# A helix and a strand against an Archaeoglobi methyltransferase domain

The surface covered by this binder lay along the edge of a beta sheet in a methyltransferase domain from Archaeoglobi. It included exposed strand backbone, part of a neighboring helix, and a patch of aromatic and aliphatic side chains rimmed by charged residues. The binder was a miniprotein of 86 residues. Nothing here was measured: all structures and effects on binding were predicted.

Target sequence: MGHRFSGRPEELWSERRRQIMPTDVFEREVISRVRGRRGTAVDYGAGSGYFTEVLARHFRRVYAIDAEWKMVEALRAEMEKRGIANVGAILSDRPVDFDFPVDFILFSNVLHEVDEPEELVEWSRIARFVCVIDWKKVETDFGPLLDERIGEEEMRELLEKHFSSVVSLDIYPYHYVLICHNEEDGLDETD

Starting binder sequence: MLYKELFDLLFNLPEIDDPAEQEAYIDRKQRRFLRYLDRYDGFADEAERREVKRQVDEAFDQARDYVRSGSESRILTLKVPQLPRR

This is the structural model for those sequences.
């Protein structure tokens, strides 16, 4: 199964992206929901590190995974510019096995691009929390074509096959945000 | 565990100041990885084992290239080999 980001690295830090997907909102609304240990986060399909930067401020270690060398190089440059050192970059077009605890996995604009999104979702069960951010199925003059998108209801149905809790956050105008965790290990706490 | 040897490289190698010590660290991690790989019974045949070993050696060579280039970056990039799962 292949995963490819088709845009240029600088587009992943564009003024438009900051306007439609502000990271301060992600930090306030998503990261705040990751209760408990914040040792390890994974940014799957990290691109040039737009969300990697936020994760690095909140987790002891961040693994940034991307299939494109150009993206990984841009990510390293962005993290160095910001003085961030707790990021490890992995060049891979597929999931990597973690045989130690993972606290958070982010899929930002990734699942709509892969041939078998359920394989990634199934793999992500290794994490206590998973966040999926992807394009709403609404007309826009930017982003992937409408028929390339996985709408929120379809994505929720997929995630609910693998996670007992899927919570929707309405925080971005063109993207849905779904926070998932699994109660099967008996450690789920409701607030 | 096996992937711990590679993942520790990502974070610990840039923290070592002396390049000779960095090289020794890589050598030690590679030896541990290869010993584990010799005992791993998830391979379908010898050809698959040899290909995975080649990828493992390549990953540790990437770490050596990082050291030998004199990189000032604190962020190491690796291609992580994938063991077959049973």
């Amino acid at each position: 199964m292949g995963h490819r980001f088709s845009g240029r690295p600088e587009e992943l830090w564009s003024e438009r992206r900051r306007q439609i997907m502000p990271t301060d909102v992600f930090e306030r609304e998503v990261i705040s929901r990751v209760r408990g240990r914040r040792g390890t986060a994974v940014d799957y399909g990290a691109g040039s590190g737009y969300f990697t930067e936020v994760l690095a401020r909140h987790f002891r270690r961040v693994y940034a995974i991307d299939a494109e060398w150009k993206m990984v190089e841009a990510l390293r440059a962005e993290m160095e510019k910001r003085g961030i050192a707790n990021v490890g970059a992995i060049l891979s077009d597929r999931p990597v096995d973690f045989d130690f605890p993972v606290d958070f996995i982010l899929f930002s604009n990734v699942l709509h691009e892969v041939d078998e999104p359920e394989e990634l979702v199934e793999w992500s069960r290794i994490a206590r929390f998973v966040c999926v951010i992807d394009w709403k199925k609404v007309e826009t003059d930017f982003g992937p074509l409408l028929d390339e998108r996985i709408g929120e209801e379809e994505m929720r149905e997929l995630l609910e096959k693998h996670f007992s809790s899927v919570v929707s956050l309405d925080i971005y105008p063109y993207h849905y945000v779904l926070i998932c965790h699994n109660e099967e290990d008996g450690l789920d706490e409701t607030d | 565990m096996l992937y711990k040897e590679l993942f520790d490289l990502l974070f610990n190698l840039p923290e070592i100041d002396d390049p000779a010590e960095q090289e020794a660290y890589i050598d030690r991690k590679q030896r541990r990885f290869l010993r584990y790989l010799d005992r791993y019974d998830g391979f379908a045949d010898e050809a698959e084992r040899r290909e995975v070993k080649r990828q493992v050696d390549e990953a540790f060579d990437q770490a050596r290239d990082y050291v030998r280039s004199g990189s000032e970056s604190r962020i190491l990039t690796l291609k992580v080999p994938q063991l077959p799962r049973r």

In the starting model, the binder's first helix laid Phe7, Leu10 and Phe11 around the target's Tyr63. Near the binder's other end, a short strand running from Leu76 to Leu78 formed backbone hydrogen bonds with the target's Ala89 and Leu91, with a loop extending the interface on either side. Each variant was made from the running best, initially this starting design, and compared with it.

## The binder's short strand

Arg74Leu+Leu78Tyr was, in summary, a large predicted setback. In the binder's strand, Leu78 had hydrogen bonded to the backbone of the target's Ala89 and Leu91, whereas Tyr78 only grazed the target's Ile90 and Leu91. In the preceding loop, binder Arg74 had rested on target Ala85, and its replacement just brushed target Val87.

The damage spread, as binder Leu76 and Thr77 both lost their contacts with target Ala89, and binder Leu10 came off target Ile90. Disrupted strand pairing probably explained the result, although neither edit was tested alone.

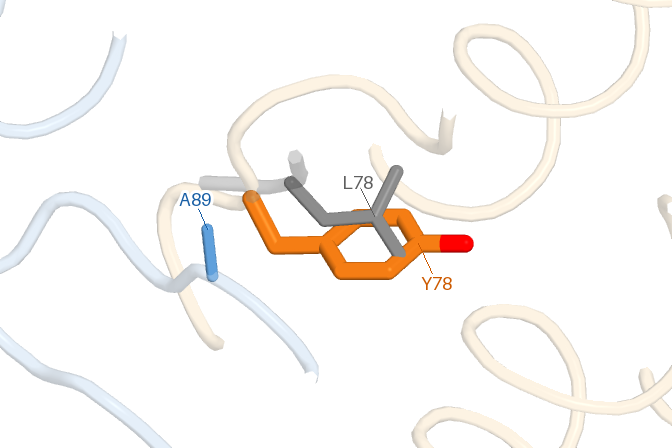
Leu78Tyr near target Ala89, with the old side chain in gray, the new one in orange and the target residue in blue. Throughout, dashed lines are the polar contacts of just the one model drawn; a bond that most other predictions lack is treated as absent in the text.

## The first helix and the loops flanking the strand

With Phe7Leu on the binder, predicted affinity increased relative to the running best. From the first helix, the phenylalanine had touched the target's Tyr63, Ile90, Val96, Phe98 and Phe100, and leucine kept only the aromatic partners. Nearby, binder Lys4 gained a backbone hydrogen bond to target Asp99 and settled against target Phe100, while the salt bridge from binder Arg85 to target Asp97 disappeared.

The smaller hydrophobic side chain may have let the start of the helix sit more comfortably, a reminder that touching more residues need not mean fitting better. Phe7Leu was carried forward.

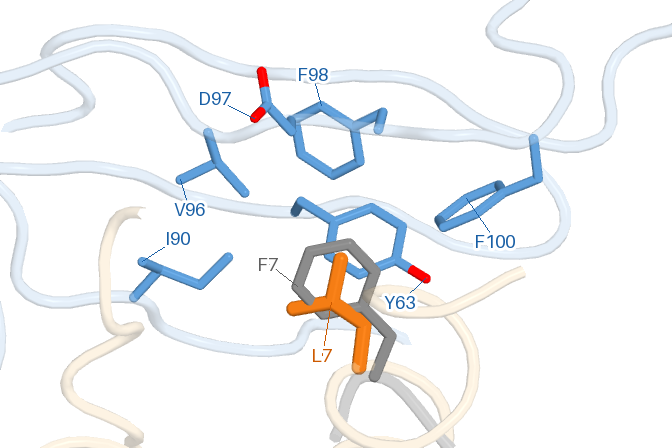
Phe7Leu with target Tyr63, Ile90, Val96, Phe98 and Phe100.

The computed verdict on Ile75Ala+Gln82Ile was strongly detrimental. In the loop before the strand, binder Ile75 had nestled against the target's Arg76, Met79 and Val87, of which alanine reached only Arg76. In the loop after the strand, binder Ile82 still lay against target Arg94 but lacked the glutamine's hydrogen bond to the backbone of target Pro95.

Binder Arg74 also left target Ala85, and binder Leu76 lost its backbone pairing with target Ala89. The bulk of Ile75 may have helped to hold the strand in place, but the two edits could not be separated.

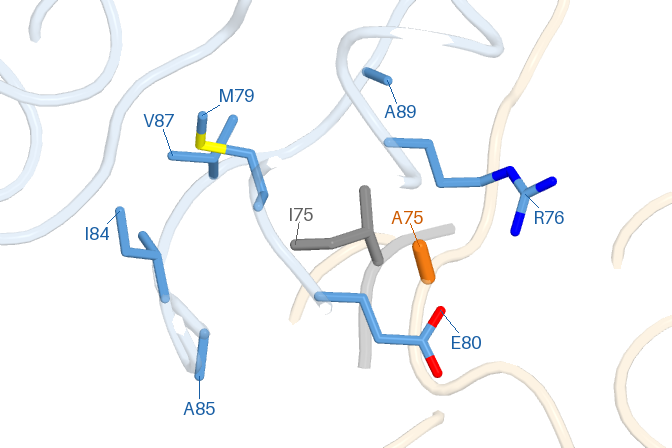
Ile75Ala with target residues including Arg76, Met79, Ala85 and Val87.

With Leu2Met+Gln82Lys, the binder's modelled hold on the target tightened. At the start of the first helix, Met2 made the same backbone hydrogen bond to target Asp99 that leucine had made. Binder Lys82 stayed against target Arg94 and exchanged the hydrogen bond to target Pro95 for a salt bridge with target Asp97.

A long, positive side chain suited that acidic neighbor and offered the more visible explanation, though a contribution from methionine could not be excluded. Both edits joined Phe7Leu in the running best.

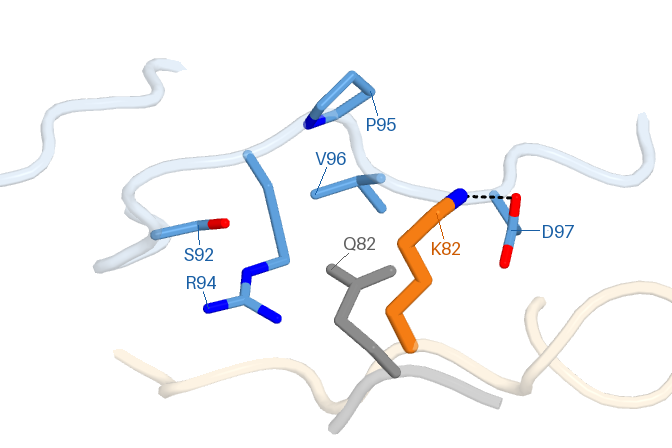
Gln82Lys with target Ser92, Arg94, Pro95, Val96 and Asp97.

Phe11Glu was expected to lower affinity for the target sharply. The ring of binder Phe11 had reached from the first helix across the target's Arg61, Tyr63, Asn86, Val87 and Gly88. Glutamate kept the contact with target Arg61 and formed a salt bridge with target Arg60, but abandoned the rest.

Backbone hydrogen bonds also shifted, with binder Tyr3 and Lys4 losing theirs to target Asp99 as binder Met1 gained one. The new charge pair apparently could not repay the loss of a broad nonpolar contact.

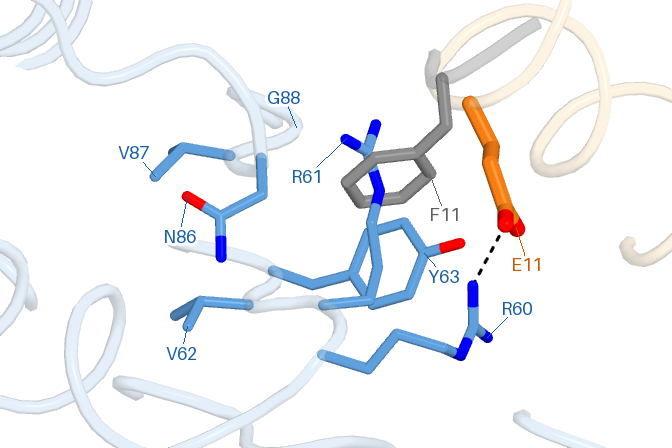
Phe11Glu with target Arg60, Arg61, Tyr63, Asn86, Val87 and Gly88.

Here is what Arg39Ser+Ile75Val did to the binder: it lowered predicted affinity. Position 39, in the second helix, had no lasting contact with the target before or after. At binder position 75, valine still met the target's Arg76 and Met79 but no longer reached its Ala85 and Val87, both of which isoleucine touched in the running best. Valine is one carbon smaller and may have been too short to span the space between the target's helix and sheet.

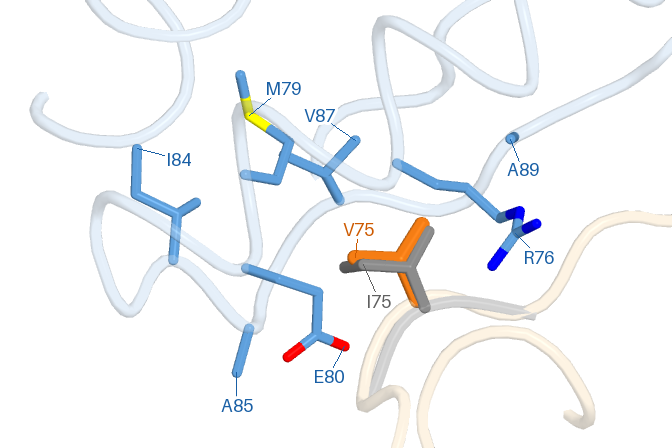
Ile75Val with target Arg76, Met79, Ala85 and Val87.

Tyr36Phe+Ile75Val amounted to a predicted setback as well. Neither aromatic residue at position 36 of the binder's second helix engaged the target steadily. Binder Val75 made a backbone hydrogen bond to target Arg76 this time, yet again missed target Ala85 and Val87. The same loss in two variants made valine the likely cause, although it was never tried by itself.

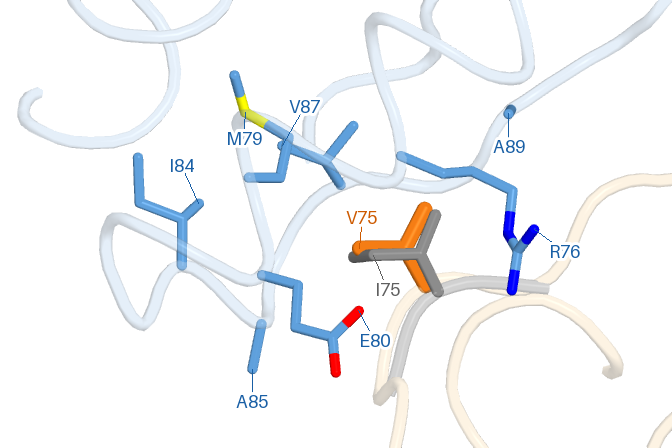
Ile75Val among target Arg76, Met79, Glu80, Ile84, Ala85, Val87 and Ala89.

## The polar rim and the second helix

With Asn12Glu on the binder, predicted affinity roughly matched the running best. In the first helix, Asn12 had hydrogen bonded to target Arg61, and glutamate turned that contact into a salt bridge. At the rim of an interface, water competes for charged groups, which may be why the exchange brought no clear gain. The asparagine stayed.

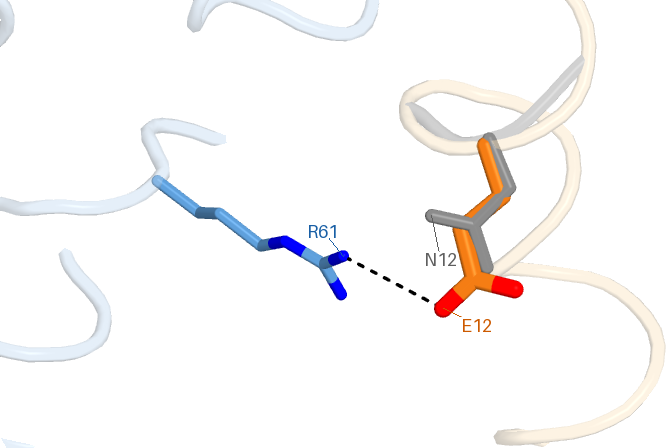
Asn12Glu beside target Arg61.

The computed verdict on Glu23Leu was inconsequential. This position in the binder's second helix made no persistent contact with the target as either residue. Trading a charge for a hydrophobic side chain therefore seemed to offer the interface nothing, and the edit was not kept.

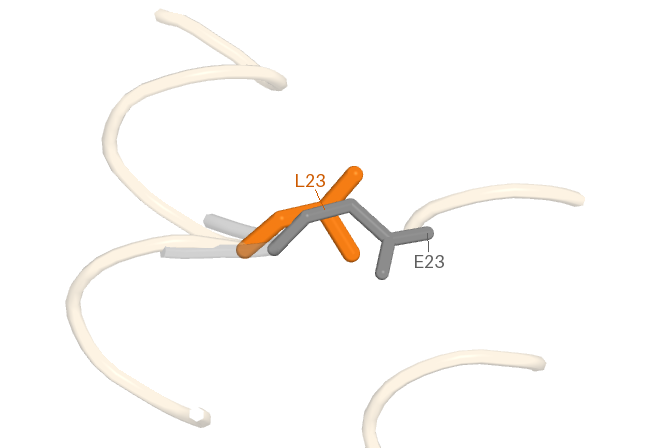
Glu23Leu, with no target residue close enough to be drawn.

With Met2His, the binder's modelled hold on the target loosened. Histidine preserved the backbone hydrogen bond from the start of the first helix to target Asp99 and even added another hydrogen bond to that residue. The contacts did not explain the decline, and Met2 remained.

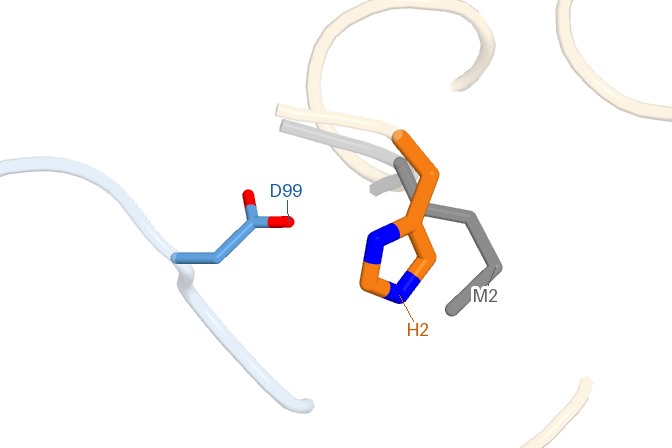
Met2His beside target Asp99.

## The loop after the strand and the face of the sheet

Val80Lys+Lys82Ala was expected to lower affinity by a large margin. Binder Val80 had leaned on target Ile90. Lysine instead lay along the target's Ser92, Pro95 and Val96 and made a backbone hydrogen bond with its Leu91. Meanwhile, alanine at binder position 82 gave up both the contact with target Arg94 and the salt bridge with target Asp97.

At the binder's other end, Met2 and Tyr3 lost their backbone hydrogen bonds to target Asp99, though binder Met1 gained one. The lost hydrophobic contact, the lost charge pair or both could have been responsible.

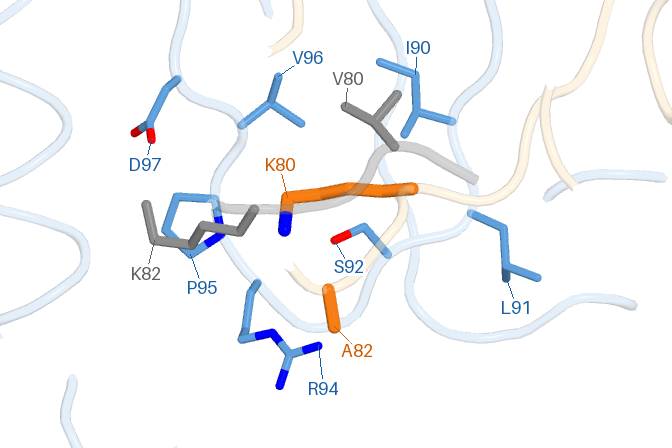
Val80Lys+Lys82Ala with target Ile90, Leu91, Ser92, Arg94, Pro95, Val96 and Asp97.

What Phe11Ile did to this binder was lower its predicted affinity. Isoleucine kept the first helix in touch with the target's Arg61, Tyr63 and Val87, but fell short of its Asn86 and Gly88. Binder Leu7 gained a backbone hydrogen bond to target Tyr63, while the links from binder Asn12 to target Arg61 and from binder Lys82 to target Asp97 broke.

The decline was milder than with glutamate. Together, the two variants suggested that nonpolar character helped here, and that a wide, flat ring best covered the shallow surface at the target's glycine.

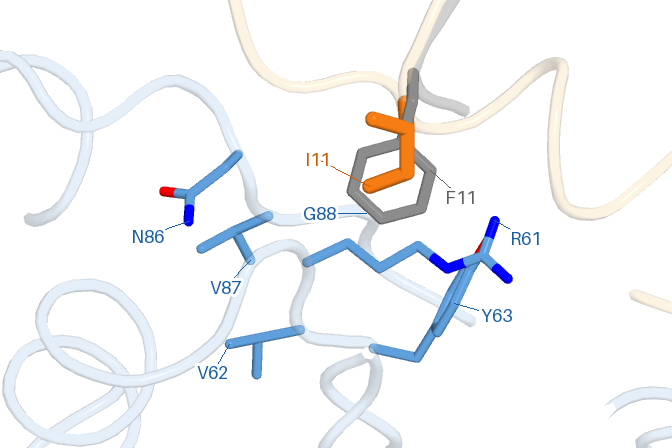
Phe11Ile with target Arg61, Tyr63, Asn86, Val87 and Gly88.

Lys82Arg came out as a neutral change in the prediction. Arginine in this binder loop retained the contact with target Arg94 and the salt bridge with target Asp97, and also touched target Pro95. Either long, positive side chain appeared able to do the job, and the running best kept lysine.

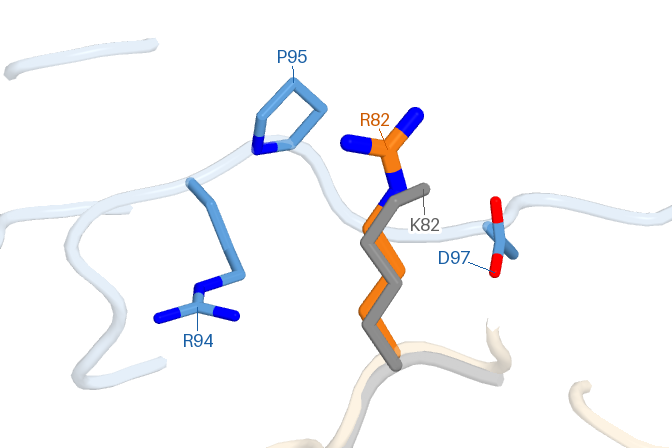
Lys82Arg with target Arg94, Pro95 and Asp97.

## The aromatic patch and the strand edge

With Leu7Phe+Lys82Gln on the binder, computed affinity decreased relative to the running best. This variant restored two starting residues while keeping Met2. Binder Phe7 regained its contacts with target Ile90 and Val96, and binder Gln82 lay against target Arg94 with no salt bridge to target Asp97. The result agreed with the earlier gains and suggested that Met2 alone could not sustain them.

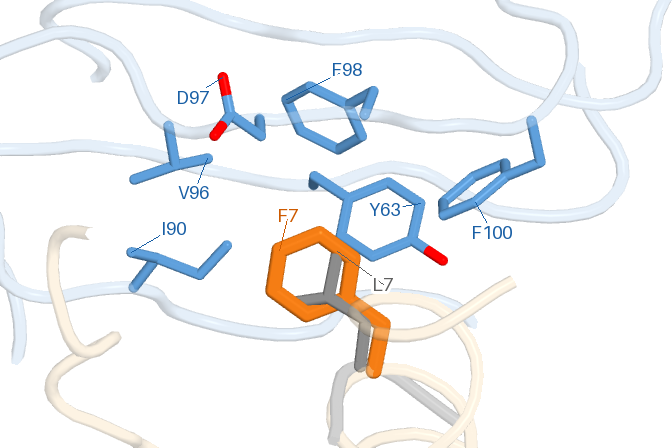
Leu7Phe with target Tyr63, Ile90, Val96, Phe98 and Phe100.

The predicted effect of Leu34Asp+Leu76Met was negligible. Position 34, in the binder's second helix, had no stable target contact in either form. In the binder's strand, Met76 paired with the backbone of target Ala89 just as leucine had, and elsewhere binder Tyr3 gained a hydrogen bond to target Asp97. Because position 76 worked through its backbone, it could plausibly accept a side chain of similar character. Neither edit was adopted.

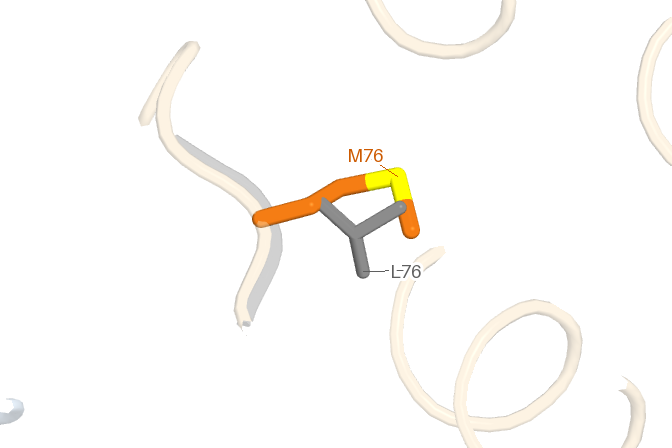
Leu76Met, with no target residue near enough to be shown.

With Leu7Lys, the binder's modelled hold on the target loosened greatly. Lysine still reached from the first helix to the target's Tyr63 and Phe100, but it lost target Phe98 and brought a positive charge close to target Arg61. Binder Tyr3 also lost its backbone hydrogen bond to target Asp99. Charge repulsion and the cost of drawing an ammonium group out of water probably both counted against lysine, since neither leucine nor phenylalanine faced those penalties. Leu7 stayed.

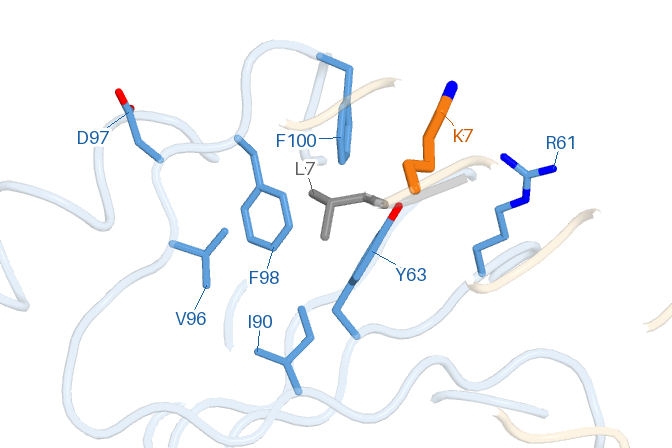
Leu7Lys with target Arg61, Tyr63, Ile90, Val96, Phe98 and Phe100.

## The whole interface

The best design overall carried Leu2Met+Phe7Leu+Gln82Lys. It was predicted to bind far better than the starting design, and its interface was modelled with confidence.

Final binder sequence: MMYKELLDLLFNLPEIDDPAEQEAYIDRKQRRFLRYLDRYDGFADEAERREVKRQVDEAFDQARDYVRSGSESRILTLKVPKLPRR

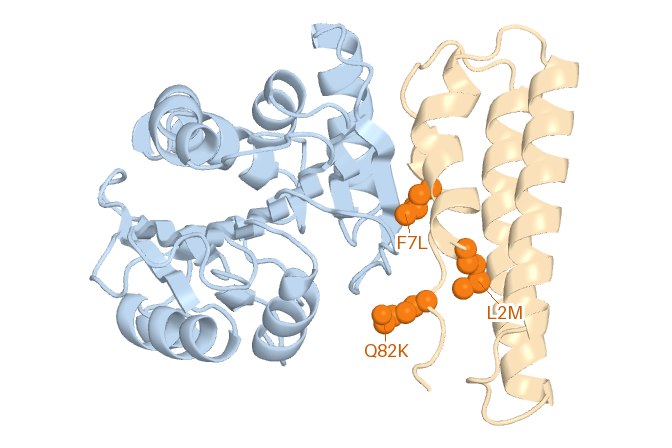
The final complex, with the target in pale blue, the binder in pale orange and the side chains changed by Leu2Met+Phe7Leu+Gln82Lys as orange spheres.

The predictions favored a binder that covered the area around target Tyr63 with the hydrophobic face of a helix, formed here by binder positions 7, 10 and 11. Size mattered differently along that face: position 7 did best with leucine, while position 11 did best with an aromatic ring. They also favored intact backbone pairing between binder positions 76 and 78 and the target's Ala89 and Leu91. Around that strand, the preferred designs had isoleucine at binder position 75 to bridge the target's helix and sheet, valine at 80 against target Ile90, and lysine or arginine at 82 beside target Asp97. At binder position 2, methionine was preferred to histidine.

The changes to avoid, according to the predictions, were lysine at binder position 7, glutamate or isoleucine at 11, probably any shortening at 75, and edits that pulled the strand away from the sheet. Variants with edits in the second helix brought no gain, and a new salt bridge at the rim was no substitute for a well-fitted hydrophobic contact.